# Fitting a nanobody to the loops of glucose-1-phosphate adenylyltransferase

The surface covered by this nanobody is a patch of loops on glucose-1-phosphate adenylyltransferase from Lactobacillales, where valines, isoleucines and glycines lie among polar and charged side chains. All structures and binding outcomes here are computed; none is measured.

Target sequence: MEYIGEDNELHSRDRSWKIYSKNLIAPPNFITEEASVKNSLVVDGCFVSGKVNHSILSTNVQVKKDAEITDSFIMSGAIIGEGAKIKRAIVGENAVIGDGVEIDGTGKDVQVVGYNEVVGVPNED

Starting nanobody: DVQLQESGGGLVQAGGSLRLSCAASGSILSFYVVGWWRQAPGKEREFVARITSNGATRLADSVKGRFTISIDSAENTLALQMNRLKPEDTAVYYCFAFNSRNYWGQGTQVTVSS

Predicted structure:
Amino acid sequence: MEYIGEDNELHSRDRSWKIYSKNLIAPPNFITEEASVKNSLVVDGCFVSGKVNHSILSTNVQVKKDAEITDSFIMSGAIIGEGAKIKRAIVGENAVIGDGVEIDGTGKDVQVVGYNEVVGVPNED
Amino acid sequence: DVQLQESGGGLVQAGGSLRLSCAASGSILSFYVVGWWRQAPGKEREFVARITSNGATRLADSVKGRFTISIDSAENTLALQMNRLKPEDTAVYYCFAFNSRNYWGQGTQVTVSS
Repeated sequence: MEYIGEDNELHSRDRSWKIYSKNLIAPPNFITEEASVKNSLVVDGCFVSGKVNHSILSTNVQVKKDAEITDSFIMSGAIIGEGAKIKRAIVGENAVIGDGVEIDGTGKDVQVVGYNEVVGVPNED
Repeated sequence: DVQLQESGGGLVQAGGSLRLSCAASGSILSFYVVGWWRQAPGKEREFVARITSNGATRLADSVKGRFTISIDSAENTLALQMNRLKPEDTAVYYCFAFNSRNYWGQGTQVTVSS
């Protein structure tokens, strides 16, 4: 669970696990100093600079500065913009959530952002 | 601030090809989304194609199979390869970029003659 404890496991993976990083396995996660990850699963290749609680981040997810993710499933390749707030939602593969966007399914049906969808671009023209 | 400069527009016969380029004053890869919109006379600006920083692309149905969008990171440019052009593709093509703000180029004219 704790990524800090994985230092020893990373060293112990010298033989069979090297193939992971070269054969469709994403590189290790990068968790910044200001990030907070609690009660969450974070798959390889993620960049996390925000707060993640009770959530699942799939492969190659980017969580930008000050973003907050709670009770959500963020699918592979999605980008969560700075200060975005995602609660009780599913964010589809390769979706882009713009800065400051709030998606909140609390108290209602789970909110869904579709595959390859871009949300919150303030003005398309 | 950020400046986007389109090039490559012009007059071409139907069935021909053009390649548009967009240069950015800052790093093109710093944007979440970069892409192309176009505007024909008397019409609203419409989506053509975009690519995200993770490499995911989307093209309008009207240009799928004919246009290709790409980023050349070494040249710091966004490109739109337009093949099998039709008179209906005649428009001013605008480069677009987004991170926290929308940035637009001044546009380049593409004219496809019959």

Residues are numbered sequentially along each chain, without an antibody numbering scheme. Every mutation is in the binder, and each candidate is made from and compared with the working design, the best so far.

## Candidate 1: Y32F

Y32F leaves the nanobody a much weaker predicted binder. Its Tyr32, in CDR1, lies against target Lys64, Ile79, Gly81, Val96 and Asp99 and hydrogen-bonds to Asp99. Phenylalanine lacks only the hydroxyl, yet no reliable binding arrangement emerges, suggesting that this group helps fix the ring in place.

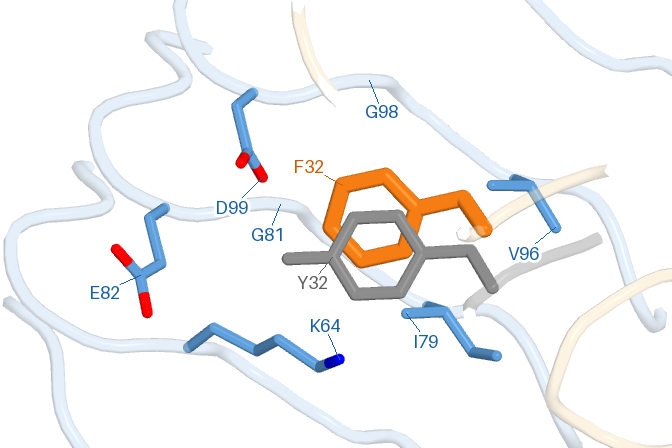
Y32F beside target Lys64, Ile79, Val96 and Asp99, with the old side chain gray, the new one orange and target residues blue. Each close-up shows one of several predicted models, with close polar atoms joined by dashes; the text counts only contacts that most of the models share.

## Candidate 2: Y32N, F98L, N102S

By the model's reckoning, the Y32N, F98L, N102S variant binds far more weakly than the working design. Binder Asn32 hydrogen-bonds to target Lys64 and Asp99 but gives up the ring's packing. In CDR3, Phe98 rests on target Gly98 and Val121, whereas leucine only grazes Gly120 and Val121, and Ser102 loses an already faint contact. Reduced nonpolar packing is a plausible cause, though the mutations cannot be separated.

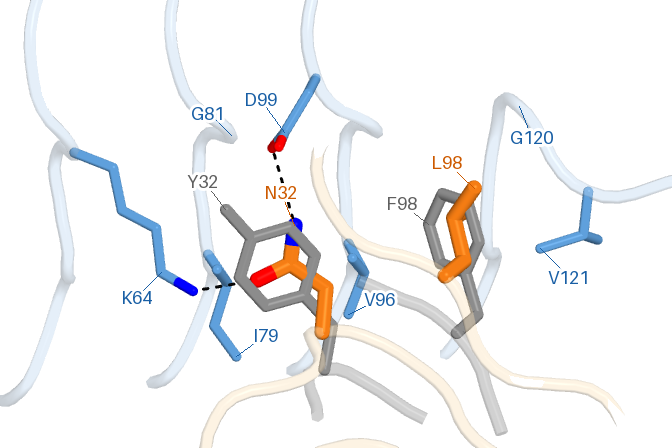
Y32N and F98L near target Lys64, Asp99, Gly120 and Val121.

## Candidate 3: V34M, N54S

In terms of predicted binding, V34M with N54S is a step backward. Binder position 34 makes no lasting target contact with either side chain. In CDR2, Asn54 hydrogen-bonds to the backbone of target Gly77 and leans on Ile79, while the shorter serine scarcely reaches them. That may explain the loss, although Met34 could act indirectly.

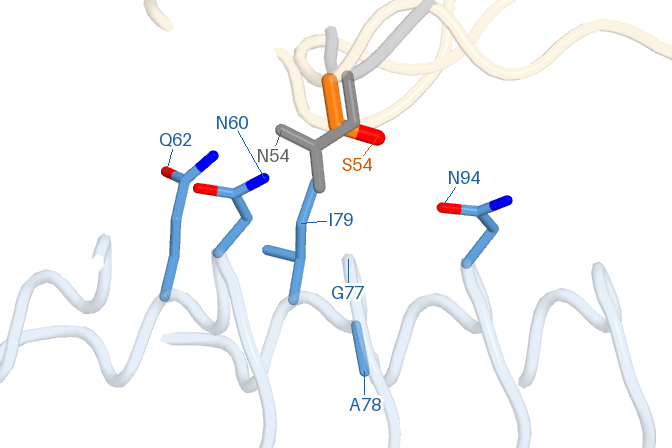
N54S near target Gly77, Ile79 and Asn94.

## Candidate 4: T52N

Following T52N, the modelled complex is more stable. In CDR2, threonine's packing against target Val96 gives way to hydrogen bonds from asparagine to the target's Asn94 backbone and Asn116. Binder Asn54 also bonds to Asn94, and binder Arg50 and Phe98 settle against target Val118, so the benefit may come from the surrounding fit. T52N enters the working design.

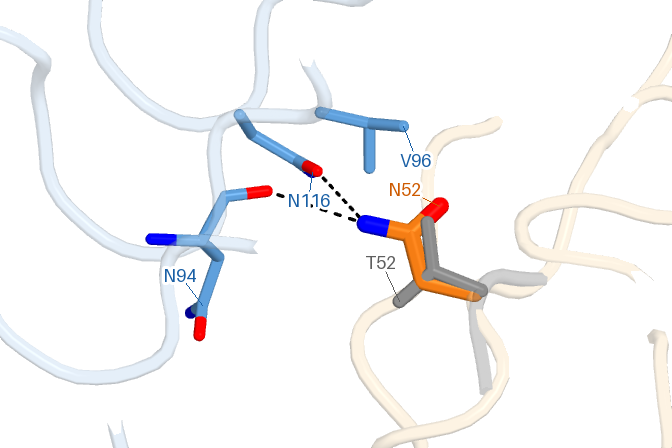
T52N among target Asn94, Val96 and Asn116.

## Candidate 5: F98S

The prediction for F98S is a large loss in affinity. The binder's Phe98 ring spreads across target Gly98, Val118, Gly120 and Val121; serine merely brushes Val121. Glycines leave the backbone exposed, and a broad, flat ring seems well suited to covering them and the neighbouring valines.

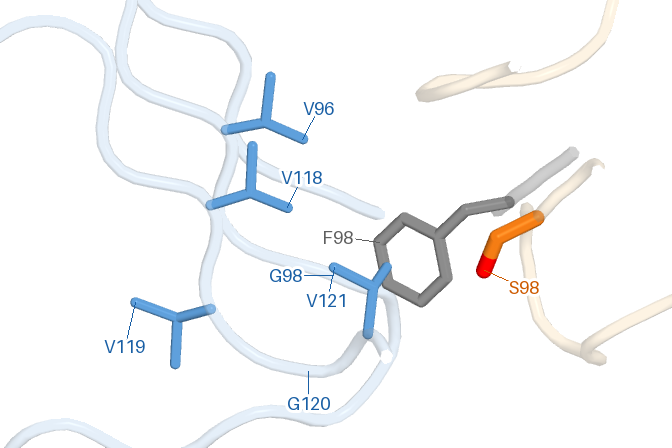
F98S facing target Gly98, Val118, Gly120 and Val121.

## Candidate 6: A56H, S100H, N102L

A56H, S100H and N102L together leave a far weaker predicted binder. In the working design, Ala56 of CDR2 touches target Asn94, Ser100 of CDR3 touches target Asp99, and Asn102 skims target Gly120 to Pro122. The candidate has no dependable placement. Histidines may crowd sites that held small residues, but no single mutation can be blamed.

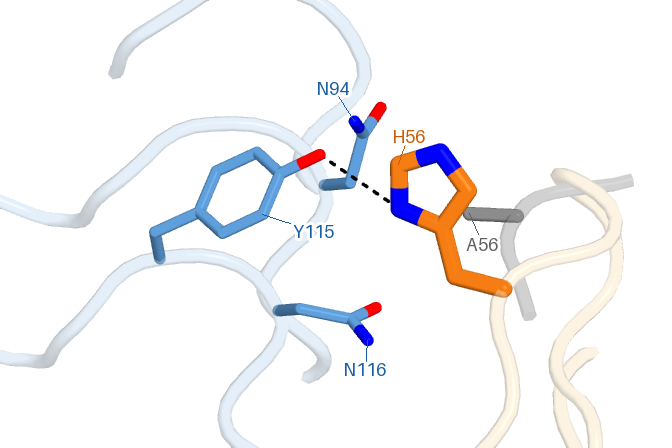
A56H near target Asn94, Tyr115 and Asn116.

## Candidate 7: A56V

The model rates the A56V variant about as good a binder as the working design. Valine sits against target Asn94, as alanine does. Binder Asn52 loses its hydrogen bonds to target Asn94 and Asn116, and binder Asn54 switches from Asn94 to target Gln62. Those lost bonds therefore appear dispensable or replaceable. The working design keeps Ala56.

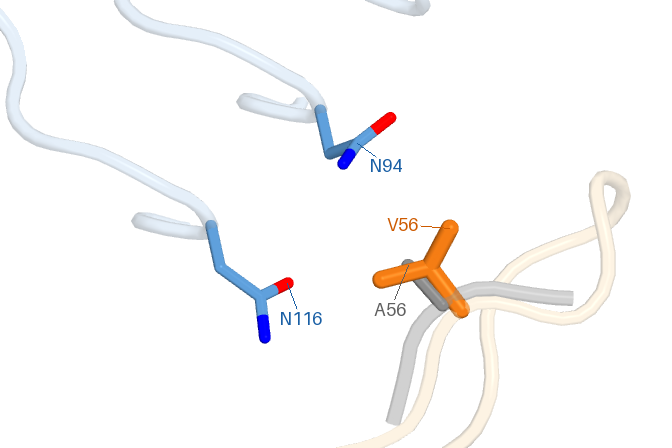
A56V beside target Asn94 and Asn116.

## Candidate 8: Y32K

For computed binding, Y32K is a long step backward. Binder Lys32 forms a salt bridge with target Asp99 but abandons tyrosine's packing against Lys64, Ile79, Gly81 and Val96. Binder Arg50 also stops lying against target Glu124. With Y32F, this suggests that the site needs both a ring and a polar tip.

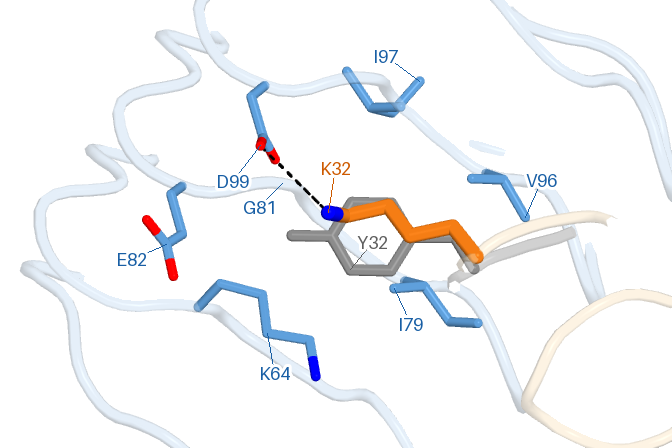
Y32K among target Lys64, Ile79, Val96 and Asp99.

## Candidate 9: A56V, R58K

With A56V and R58K, the complex is predicted to be more stable. Binder Val56 again meets target Asn94, and the same hydrogen bonds from Asn52 and Asn54 disappear. Lys58, in CDR2, keeps arginine's salt bridge to target Glu124. Since A56V alone is neutral, the gain points to R58K or the pairing, though the contacts do not reveal why. Both mutations are carried forward.

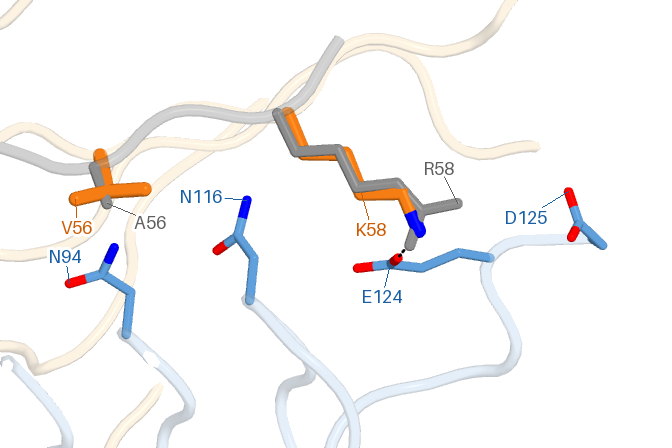
R58K and A56V near target Asn94, Asn116, Glu124 and Asp125.

## Candidate 10: Y32F, R50K, N99T

Y32F, R50K and N99T together are expected to lower affinity. The binder shifts, and its Phe32 retains only target Ile79 and Val96. Lys50, in CDR2, preserves the salt bridge to target Glu124 but loses arginine's hold on Asn116 and Val118. Thr99, in CDR3, lacks the backbone hydrogen bond that binder Asn99 makes with target Asp99. New contacts from binder Val33 and Trp37 to target Val121 apparently do not compensate.

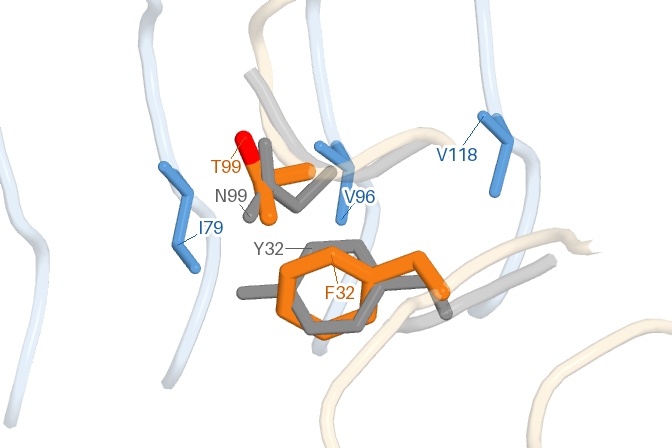
Y32F and N99T near target Ile79, Val96 and Val118, with the old binder laid onto the new pose.

## Candidate 11: V56T

V56T leaves the nanobody a weaker binder in the model. Threonine, shaped much like valine, stays against target Asn94 and adds a hydrogen bond to it. Binder Asn52 and Asn54 also regain their bonds to that residue. The contacts do not explain the loss; perhaps these bonds fail to repay the cost of stripping water from polar groups.

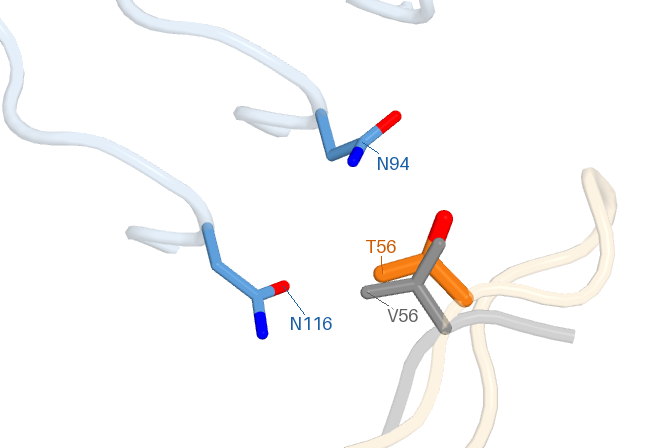
V56T beside target Asn94 and Asn116.

## Candidate 12: V33Y, N54H, K58H

By the model's estimate, the V33Y, N54H, K58H variant binds much more weakly than the working design. No convincing complex forms. The mutations replace binder Val33, which nestles in CDR1 against target Val96 and Val118; Asn54, which bonds to the Gly77 backbone; and Lys58, which pairs with Glu124. Tyrosine may be too bulky, and a mostly uncharged histidine is a poor partner for glutamate, but neither effect is isolated.

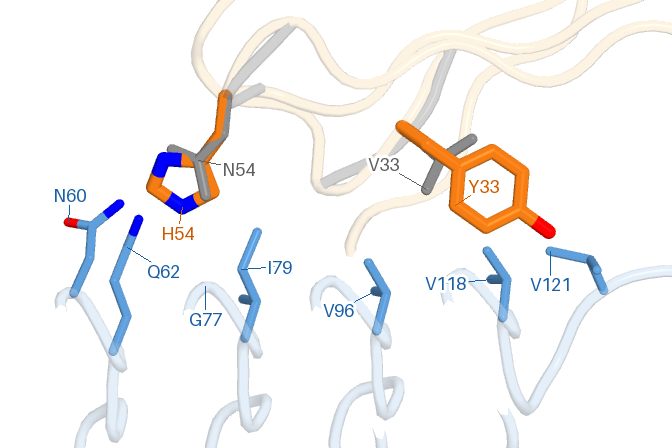
N54H and V33Y near target Gly77, Ile79, Val96 and Val118, with the variant laid onto the earlier design's pose.

## Candidate 13: L29S, N54W, N99R

In predicted binding, L29S, N54W and N99R together improve on the working design. Binder Trp54 keeps the hydrogen bond to the target's Gly77 backbone and lays its ring across Asn60, Gln62, Gly77 and Ile79. Binder Arg99 retains the backbone bond with target Asp99 and adds salt bridges to Glu82 and Asp99. Position 29, in CDR1, has no persistent contact before or after. Broader packing and complementary charge are both plausible contributors, and all three mutations are adopted.

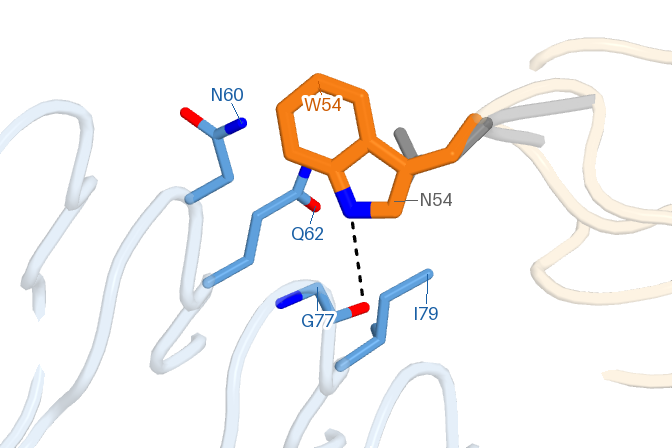
N54W against target Asn60, Gln62, Gly77 and Ile79.

## Candidate 14: S53G, T57S, F98M

After S53G, T57S and F98M, the computed complex is far less stable. In CDR2, Gly53 loses a faint contact with target Ile79, while Ser57 preserves the backbone hydrogen bond to target Asn116. Binder Met98 reaches target Val118 and Gly120 but no longer Gly98 or Val121. Neighbouring Arg99 loses its Glu82 salt bridge and its backbone bond to Asp99. The Phe98 ring may help position CDR3, although the added flexibility of glycine could also matter.

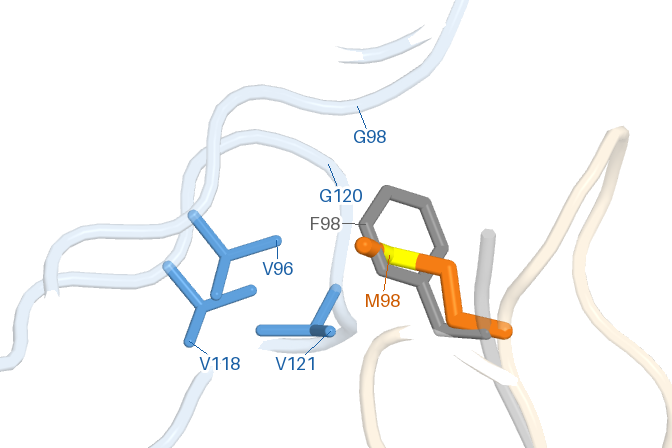
F98M near target Gly98, Val118, Gly120 and Val121, with the old binder laid onto the new pose.

## Candidate 15: R50P, F96I, R99D

The likely result of R50P, F96I and R99D, as modelled, is a steep fall in affinity. The binder finds no credible position on the target. Proline cannot reproduce Arg50's bonds to target Asn116 and Glu124, and isoleucine removes a CDR3 ring that rests on target Val121 and Pro122. The binder's new aspartate would bring negative charge toward target Glu82 and Asp99. Any of these could be damaging.

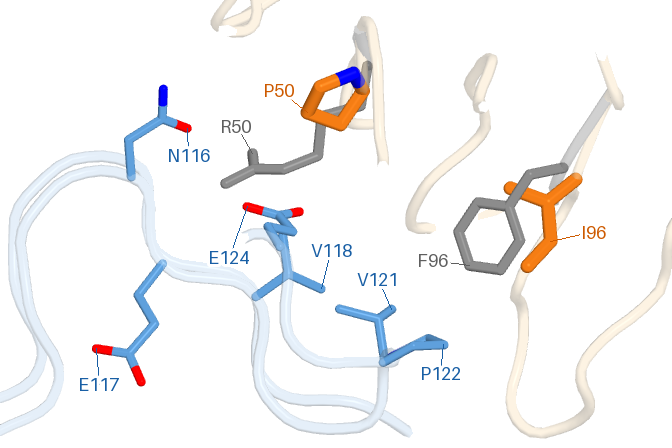
R50P and F96I near target Asn116, Val121, Pro122 and Glu124, with the variant laid onto the earlier design's pose.

## Candidate 16: N52D, V56I, T57S

N52D, V56I and T57S leave a much weaker predicted binder. The nanobody shifts: position 52 exchanges light contact with target Asn94 and Val96 for light contact with Ile79, Ile56 only grazes Asn94, and Ser57 loses the backbone bond to Asn116. Binder Val33 and Trp37 lose packing too. Serine keeps that bond in candidate 14, so the added charge or bulk may be what displaces CDR2.

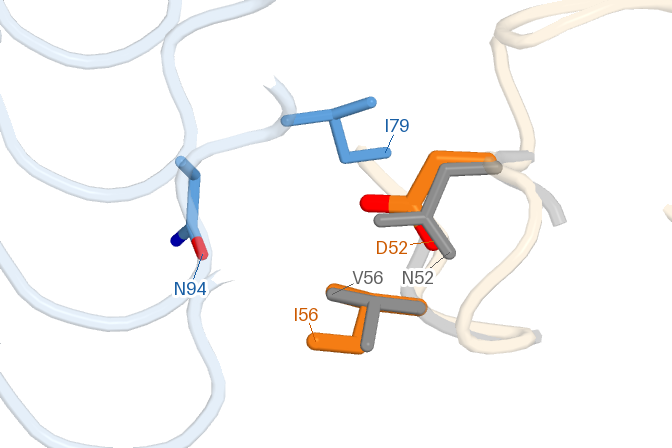
V56I and N52D near target Ile79 and Asn94, with the old binder laid onto the new pose.

## Candidate 17: R50Y

The model judges the R50Y variant a far weaker binder than the working design, and cannot place it reliably. Binder Arg50 hydrogen-bonds to the side chain and backbone of target Asn116, lies along Val118 and forms a salt bridge with Glu124. Tyrosine is rigid and uncharged, and even lysine reproduces only part of this network, so both the reach and the charged, branched tip of arginine appear to matter.

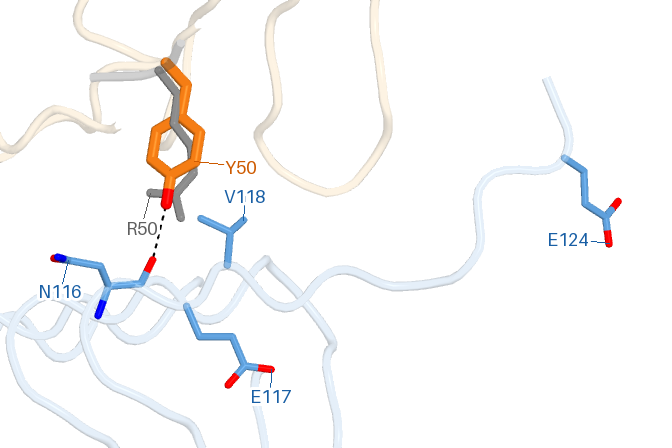
R50Y among target Asn116, Glu117, Val118 and Glu124.

## What the target asks of a binder

The best design is candidate 13, which carries L29S, T52N, N54W, A56V, R58K and N99R. It has a confidently modelled interface and is predicted to bind far better than the starting nanobody.

Final sequence: DVQLQESGGGLVQAGGSLRLSCAASGSISSFYVVGWWRQAPGKEREFVARINSWGVTKLADSVKGRFTISIDSAENTLALQMNRLKPEDTAVYYCFAFRSRNYWGQGTQVTVSS

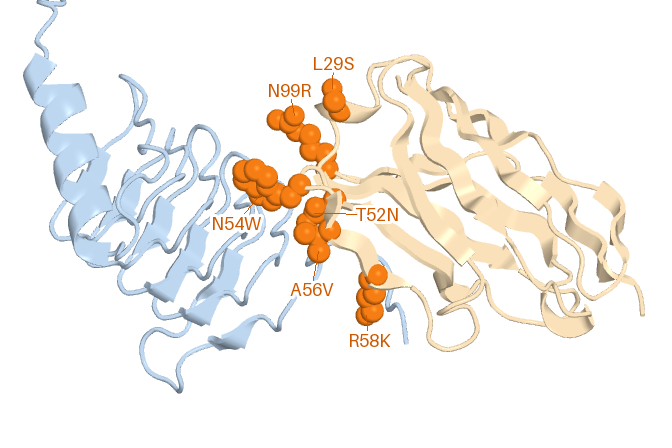
The final complex, with the target pale blue, the binder pale orange and side chains that differ from the start as orange spheres.

The predictions favor three binder anchors, each supported by single mutations: Tyr32, with its ring on target Ile79 and Val96 and its hydroxyl at Asp99; Arg50, spanning target Asn116, Val118 and Glu124; and Phe98, covering the target's glycines and valines around Val121. Binder Val33, Phe96 and the framework residues Trp37, Phe47 and Trp104 extend the packing.

Around these, the predictions favor asparagine at binder position 52 and a small nonpolar residue at 56. With support only from combined mutations, they also favor tryptophan at 54, lysine at 58 facing target Glu124, and arginine at 99 facing target Glu82 and Asp99. They disfavor replacing the anchors, even conservatively, and less certainly, introducing acidic residues at 52 or 99 or bulky ones at 33 or 56. An added hydrogen bond or salt bridge is no assurance of better predicted binding, especially when it costs a ring its packing.